Designing a minibinder against Endonuclease VII

A tryptophan in a long loop is the most distinctive residue of this site on Endonuclease VII, from an unclassified Bendigovirus. Tyrosines, a histidine and a second tryptophan lie around it, and the site extends to a loop rich in arginine and lysine. The target sequence may represent just one domain of the protein.

Target sequence: MGGTWVHRLTDVDTDTKTAICAQCGPVDVKVARNKSPRCMEAVRAEYLVRERPPGHRWPKQEYTPDVWRKQAYGMEAGEFDMMRKRQRNRCAICKRRRKLFVDHDHKTGKVRGLLCHHCNTGIGMLEDSPIYMRRAITYVKKHRCQGDES

Starting design, a 75-residue minibinder: SSSSDESEDDEGWSPEDKILKKMEKIHFKMFALKMNMKNYAKKNGGVKALFSPEVLEIIYFDIKDILMDIEKLLQ

Co-folded model of the target and the binder:
Amino acid sequence: MGGTWVHRLTDVDTDTKTAICAQCGPVDVKVARNKSPRCMEAVRAEYLVRERPPGHRWPKQEYTPDVWRKQAYGMEAGEFDMMRKRQRNRCAICKRRRKLFVDHDHKTGKVRGLLCHHCNTGIGMLEDSPIYMRRAITYVKKHRCQGDES
Amino acid sequence: SSSSDESEDDEGWSPEDKILKKMEKIHFKMFALKMNMKNYAKKNGGVKALFSPEVLEIIYFDIKDILMDIEKLLQ
């Protein structure tokens, strides 16, 4: 009861690589040396459900998060983990334990520290501008607490 | 690390943070695929080497692995 029976071929033309499949109608066929032609729709369906065979991988090459960080930010192996430990698994701005992302100065390329998603996005929304951030502090203080009006 | 890396590191994480971790994993797999293709082509005479049946099958399964991780996010 294999897929080959369901995908029986007639009118096989090996020069054009076409046939009539009992299941699919007119189809392309896979032609290989010393093998019967196969319905290309059956071949596609097999790949959709097929698990990766042993050995179908790139030559041994470790692409670890450290490799990524070196390519993206110039960080050496282990540097992210050292920074995370120095920050005690906390965001450098809000100090909460969160998933941390590398923050870098996009003009110089230098890594500044590790931030949570919210703080990293927030400083970017203020254009990395200390002037805007100072104005935002002033604005929030002025409107949050009426007793602090100086 | 043994069977689980996220037990204490995930403590206090929001559902958003957990999703971001999964998205970062997917992004990393896409990066690794790009680098593997680039390095293979460089070592094997250019981009044409990527179109051999053997290499196309490796690429196919790498892409399929990435799609499976994305499908887990939809669940």

All structures and binding effects described here come from computation, not from experiment.

The loop tryptophan is the target's W58, which the starting binder surrounds with N36, M37 and Y40 from helix 1 and V55, I58, I59 and D62 from helix 3. Helix 1 also runs past the target's Y63, W68 and K99, while helix 3 follows the target from Y47 to R57. Each candidate is compared with the parent sequence, meaning the best design up to that point. Replacements always refer to the binder.

1. D17Q+F31V is predicted to impair binding. In the parent sequence, helix 1 places D17 against the target's K99 and F31 against the target's W68 and Q71. Glutamine removes a negative charge beside a lysine, and valine is much shorter than the aromatic ring it replaces. Either could matter, but the candidate has no reliable modelled placement, so its new contacts cannot be read. Neither replacement is kept.

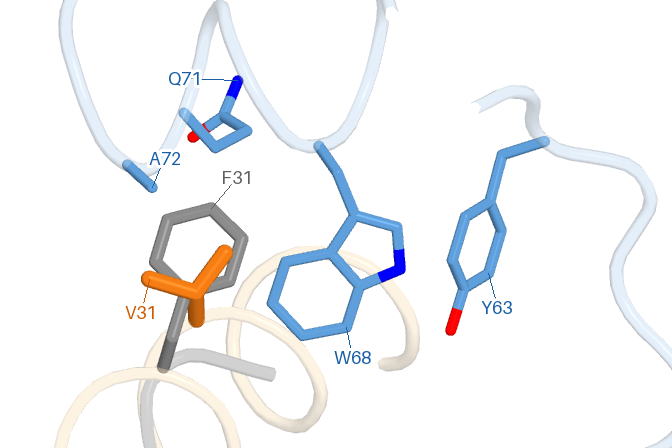
F31V near the target's Y63, W68, Q71 and A72, with the old side chain in gray, the new one in orange and target residues in blue. In every panel, a dashed line is a polar contact in that particular model; the text goes by what most predictions agree on, which may be fewer bonds.

2. M35L+F61L+D62P comes out far behind in the prediction and is dropped. The binder's M35 normally touches the target's Y63, F61 lies along target residues R50 to P53, and D62 forms a salt bridge with R52 and a hydrogen bond with W58. Proline can make neither of those bonds and tends to disrupt a helix, which makes D62P a natural suspect. With three changes and no trustworthy model of the complex, that remains an inference.

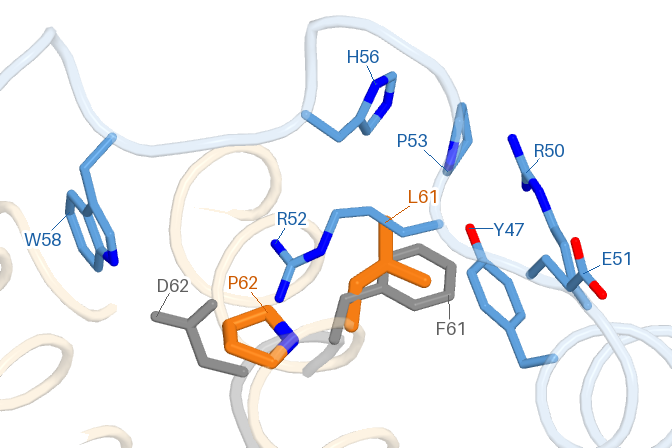
F61L and D62P, laid onto the parent's pose, with the target's Y47, R50 to P53, H56 and W58.

3. For E8Q+F31K, the prediction is damaging, and the parent sequence stays. E8, in the binder's N-terminal loop, only grazes the target's R97. F31K exchanges the ring that covers the target's W68 for a flexible, charged chain, and again the binding arrangement becomes uncertain. Both candidates lacking F31 fall behind, which suggests that W68 favors a broad nonpolar partner, although each carries another change.

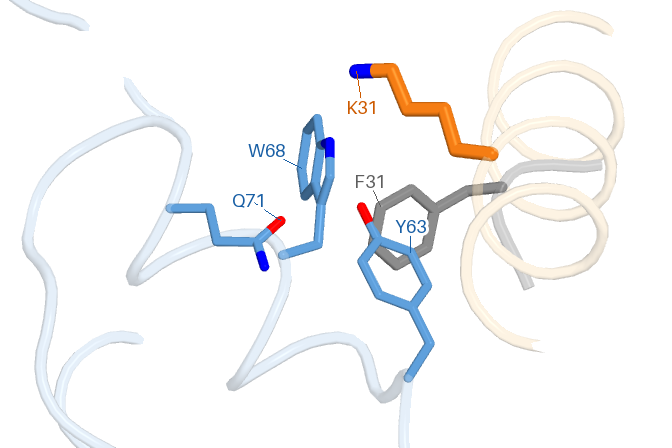
F31K beside the target's Y63, W68 and Q71.

4. K21A+E57V+K64R is predicted to improve binding. In helix 1, A21 still touches the target's K99, but no longer sets one positive charge beside another. In helix 3, V57 keeps contact with the target's H56 while giving up the glutamate's hydrogen bonds and its salt bridge with R50. R64 bonds to the target backbone at Y47 and R50, as the lysine did, though not at L48. Elsewhere, the binder's D9 and E11 gain salt bridges with the target's R84 and R97, while its N39 and Y60 lose hydrogen bonds. Relief of repulsion at K99 is a plausible contributor, but no replacement is tested alone. All three enter the parent sequence.

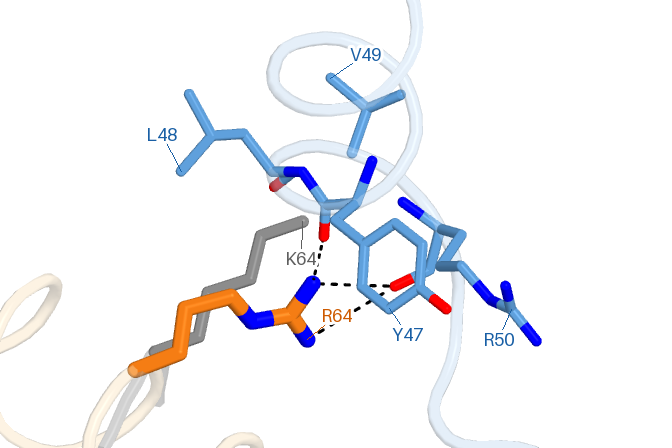
K64R alongside the target's Y47, L48, V49 and R50.

5. G12D+A21Y comes out behind in the prediction. D12, in the loop, makes fuller contact with the target's R97 than glycine did, and Y21 still meets K99. The losses appear nearby: the binder's E11 gives up its backbone hydrogen bond to R97, and D17 loses contact with R98 and a hydrogen bond to the K99 backbone. Removing a flexible glycine or adding a bulky ring may shift this part of the binder. The pair is discarded.

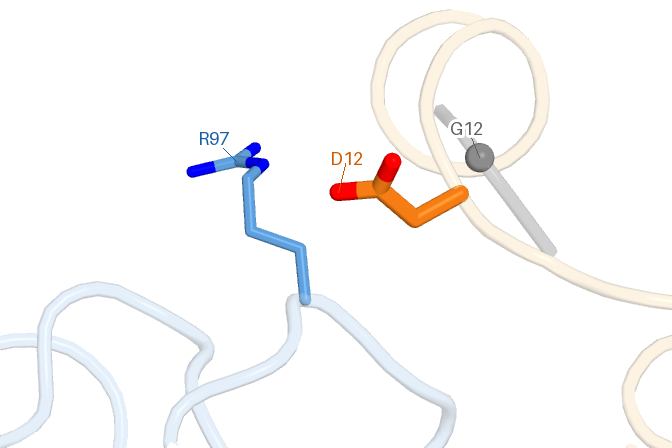
G12D next to the target's R97.

6. D17Q+M35F is predicted to be highly damaging and is not carried forward. In the current parent, D17 forms a salt bridge with the target's R98 and a hydrogen bond to the backbone of K99, while M35 rests against Y63. Glutamine cannot supply the charge, and phenylalanine may fit less easily than flexible methionine. No dependable pose emerges to separate these ideas. Both positions have now changed in two unfavorable candidates, always in company.

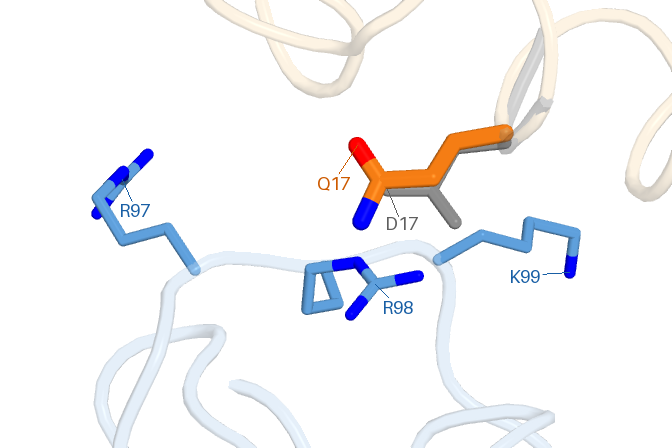
D17Q, laid onto the parent's pose, with the target's R97, R98 and K99.

7. E11Q+H27I is predicted to be tolerated, with no clear gain, so the parent sequence stands. Q11 only brushes the target's R97, losing the glutamate's salt bridge and backbone hydrogen bond. In helix 1, I27 leans on the target's W68 as histidine did. Exposed salt bridges in flexible loops often contribute little because water competes for both partners, and that may apply here.

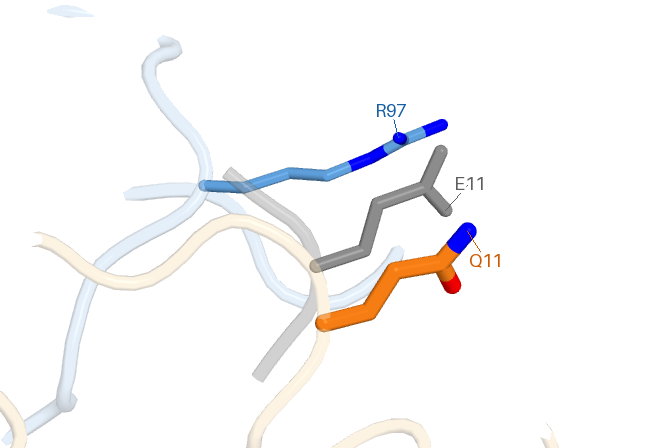
E11Q beside the target's R97.

8. Y40W+R64N leaves predicted binding about level. W40 covers the same target residues as the tyrosine, W58 and P59. N64 lacks the reach of arginine, so it loses the hydrogen bonds to the target backbone at Y47 and R50 and merely skims V49. Those bonds appear dispensable, unless the larger ring at position 40 offsets their loss. Neither change is adopted.

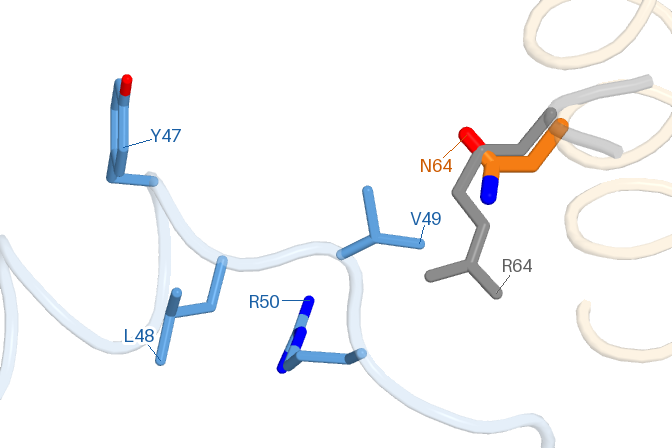
R64N with the target's Y47, L48, V49 and R50.

9. With H27I+F61W, the prediction is essentially unchanged, as is the parent sequence. I27 again sits against the target's W68. W61 keeps the phenylalanine's contacts with the target's R52 and P53 and touches E51 in place of R50. Flat rings suit proline and arginine side chains, and this surface seems to accommodate a larger one without rewarding it.

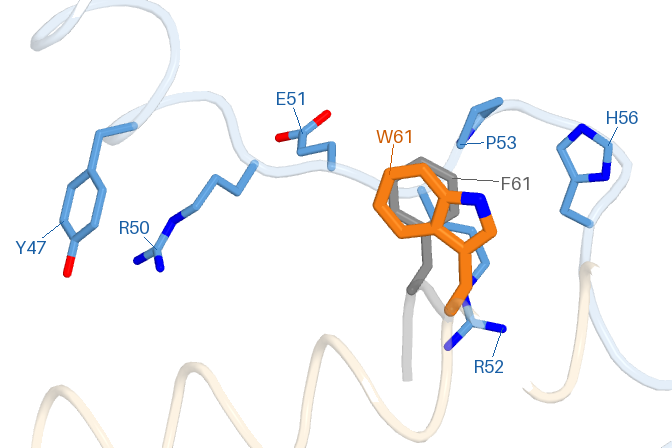
F61W among the target's Y47, R50, E51, R52, P53 and H56.

10. L20F+N36R is predicted to be damaging. Both helix 1 positions keep their target partners: F101 and H117 for F20, and W58 and Y63 for R36. However, the binder's E16 loses its hold on H118, and D9 trades its salt bridge with R84 for one with R97, while E8 gains one with K99. The larger side chains may displace the helix, though the contacts do not identify a cause. The parent keeps L20 and N36.

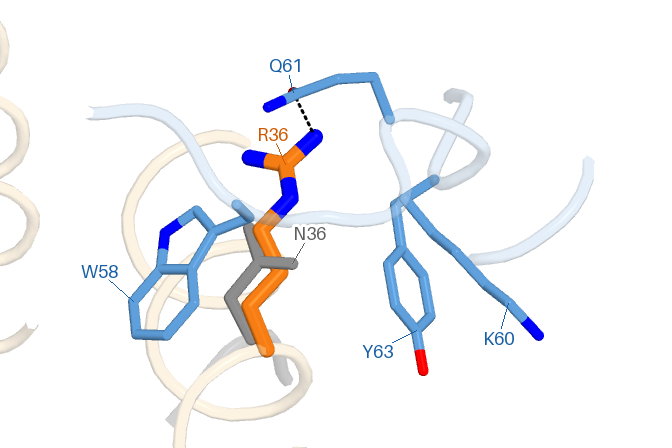
N36R near the target's W58, K60, Q61 and Y63.

11. A32Y+F61Y comes out ahead in the prediction, and both replacements are carried forward. Alanine at position 32 scarcely reaches the target's Y63, whereas tyrosine extends from helix 1 to lie against Y63 and T64. Y61 retains the target's R52 and P53, exchanges R50 for H56, and makes a backbone hydrogen bond to R52. Filling the space beside Y63 is an attractive explanation, but the two tyrosines share the result.

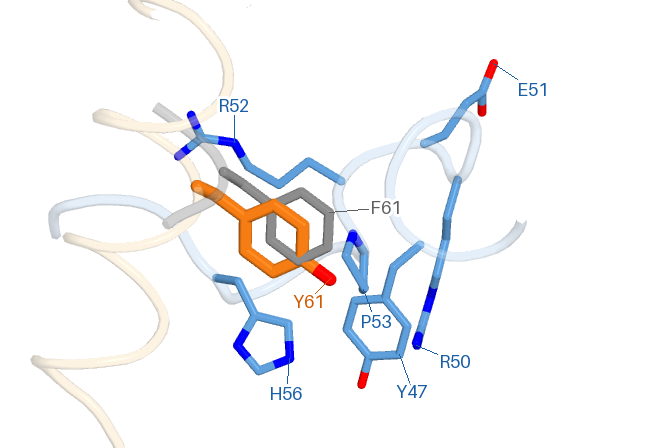
F61Y among the target's Y47, R50, E51, R52, P53 and H56.

12. Y32G+N39L is predicted to impair binding severely. Glycine removes the ring that meets the target's Y63 and T64, while leucine replaces an asparagine with only a glancing contact to Y63. The modelled complex is too uncertain to inspect. Lost packing is probably only part of the story, since earlier parents hold a pose with alanine at position 32; glycine may also destabilize helix 1. The candidate is set aside.

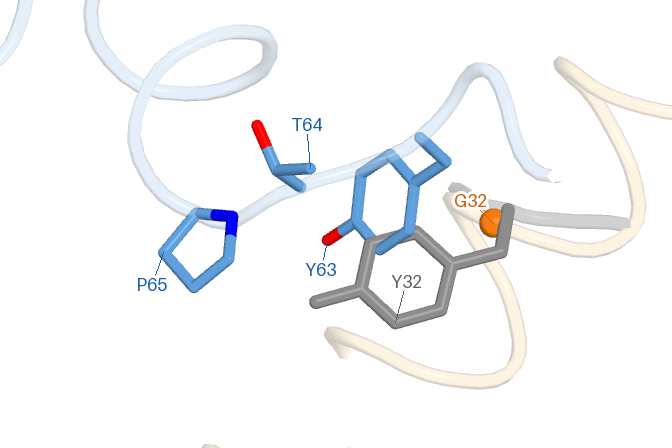
Y32G beside the target's Y63, T64 and P65.

13. E11Y+E24N+D62F falls far behind in the prediction and is rejected. In the parent, E11 makes a backbone hydrogen bond to the target's R97, E24 pairs with K99, and D62 links R52 and W58. Three negative charges disappear from a binder facing a basic surface, and no clear placement survives. Because E11Q was tolerated, the charges at positions 24 and 62 are the likelier losses, although the bulk of Y11 could also contribute.

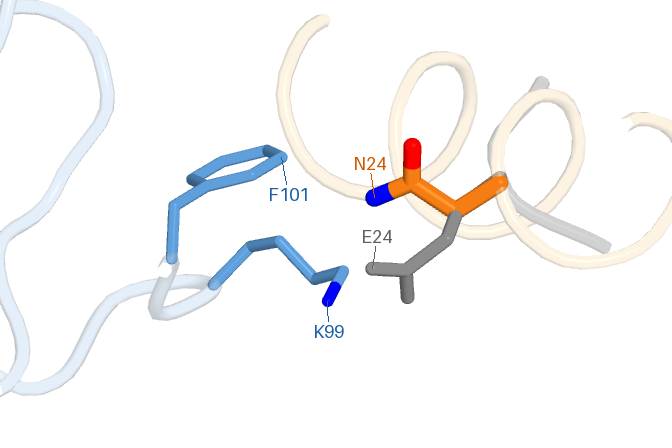
E24N, laid onto the parent's pose, with the target's K99 and F101.

14. D9E+A21D is predicted to be advantageous and becomes the parent sequence. E9 preserves the loop's salt bridge with the target's R84. D21 adds a salt bridge with K99, which the binder's E24 also engages, and the binder's M35 gains a backbone hydrogen bond to Y63. Position 21 has now gone from positive through neutral to negative in candidates that come out ahead. That trend fits charge complementarity with K99, though other changes accompany each step.

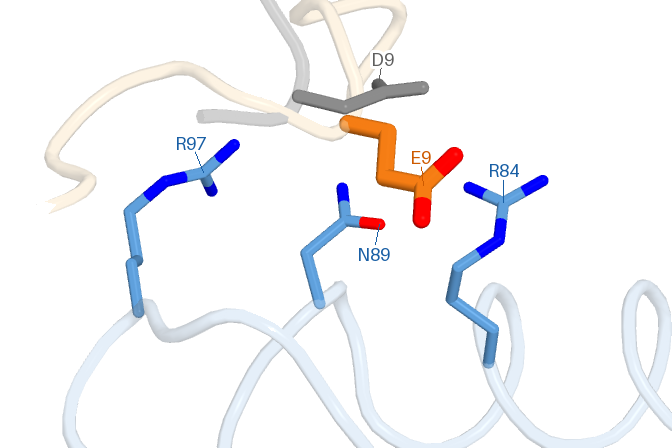
D9E with the target's R84, N89 and R97.

15. For W13L+Y32A, a large loss of binding is predicted. W13, in the binder's loop, lies across the target's R98 and K99 and hydrogen-bonds to the R98 backbone; leucine keeps only the K99 contact. A32 leaves Y63 nearly untouched and loses T64. The binder's F28 picks up contacts with those two residues and E16 pairs with R98, but E9 loses R84 and E11 loses its backbone bond to R97. Both rings may help seat the binder, and the parent retains them.

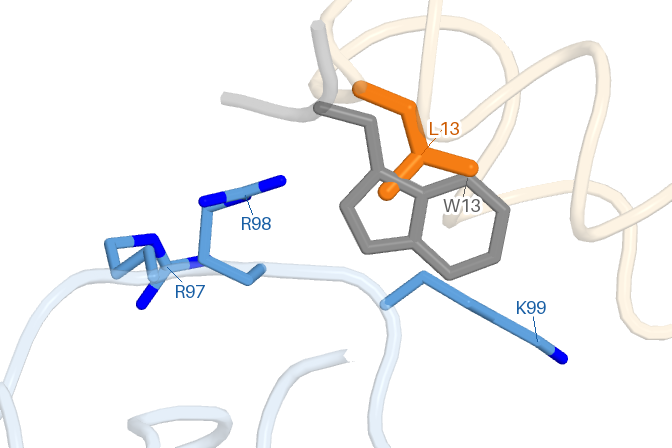
W13L against the target's R97, R98 and K99.

16. E9R+E16D+Y60F is tolerated in the prediction, finishing about even with the parent sequence, which is kept. R9 still touches the target's R84, but loses the salt bridge and brings a positive charge near K99. The shorter D16 no longer holds H118, and the binder's M35 loses its backbone bond to Y63. In helix 3, F60 settles against the target's Y47, which the tyrosine hardly reached. That contact may compensate, or the lost interactions may contribute little.

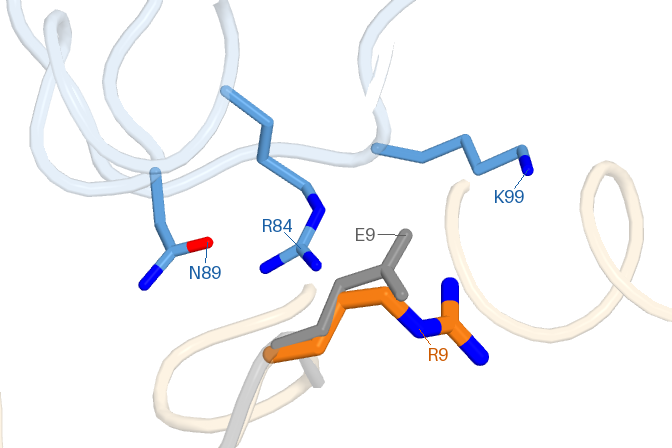
E9R near the target's R84, N89 and K99.

The best design overall is candidate 14, which differs from the start by D9E+K21D+A32Y+E57V+F61Y+K64R. It comes out far ahead of the starting design in the prediction, and its modelled interface is confident.

Final design: SSSSDESEEDEGWSPEDKILDKMEKIHFKMFYLKMNMKNYAKKNGGVKALFSPEVLVIIYYDIRDILMDIEKLLQ

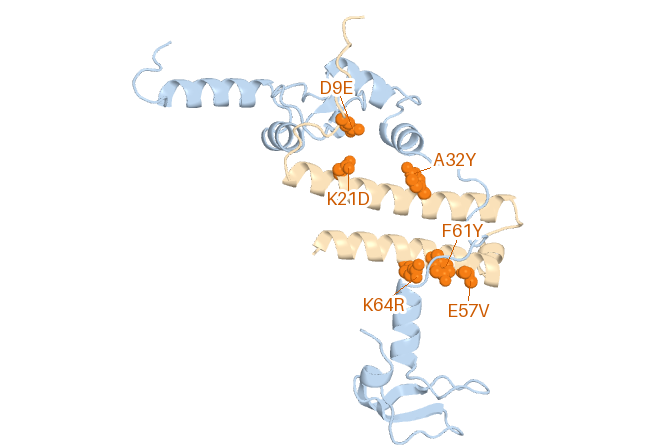
The whole final complex, with the target in pale blue, the binder in pale orange and side chains that differ from the start as orange spheres.

The predictions favor a binder that covers the target's aromatic residues and complements its positive charges, although paired replacements leave individual contributions uncertain. The target's W58 is enclosed by the binder's N36, M37, Y40, V55, I58 and I59, with D62 bonding to both W58 and R52. The target's Y63 and W68 suit the nonpolar bulk of F28, F31, Y32 and M35, and the surface around R52 and P53 suits an aromatic ring at binder position 61. At the target's R98 and K99, the favored arrangement is the binder's W13 together with acidic side chains at positions 17, 21 and 24, with L20 against the target's F101 and H117.

Binder positions 9, 11, 16, 27, 40, 60 and 64 each accept at least one alternative with little predicted effect. The predictions argue against shrinking the rings at positions 13, 31 and 32, removing the acids at 17, 24 and 62, adding bulk at 20, 21, 35 or 36, and placing proline or glycine within the contacting helices.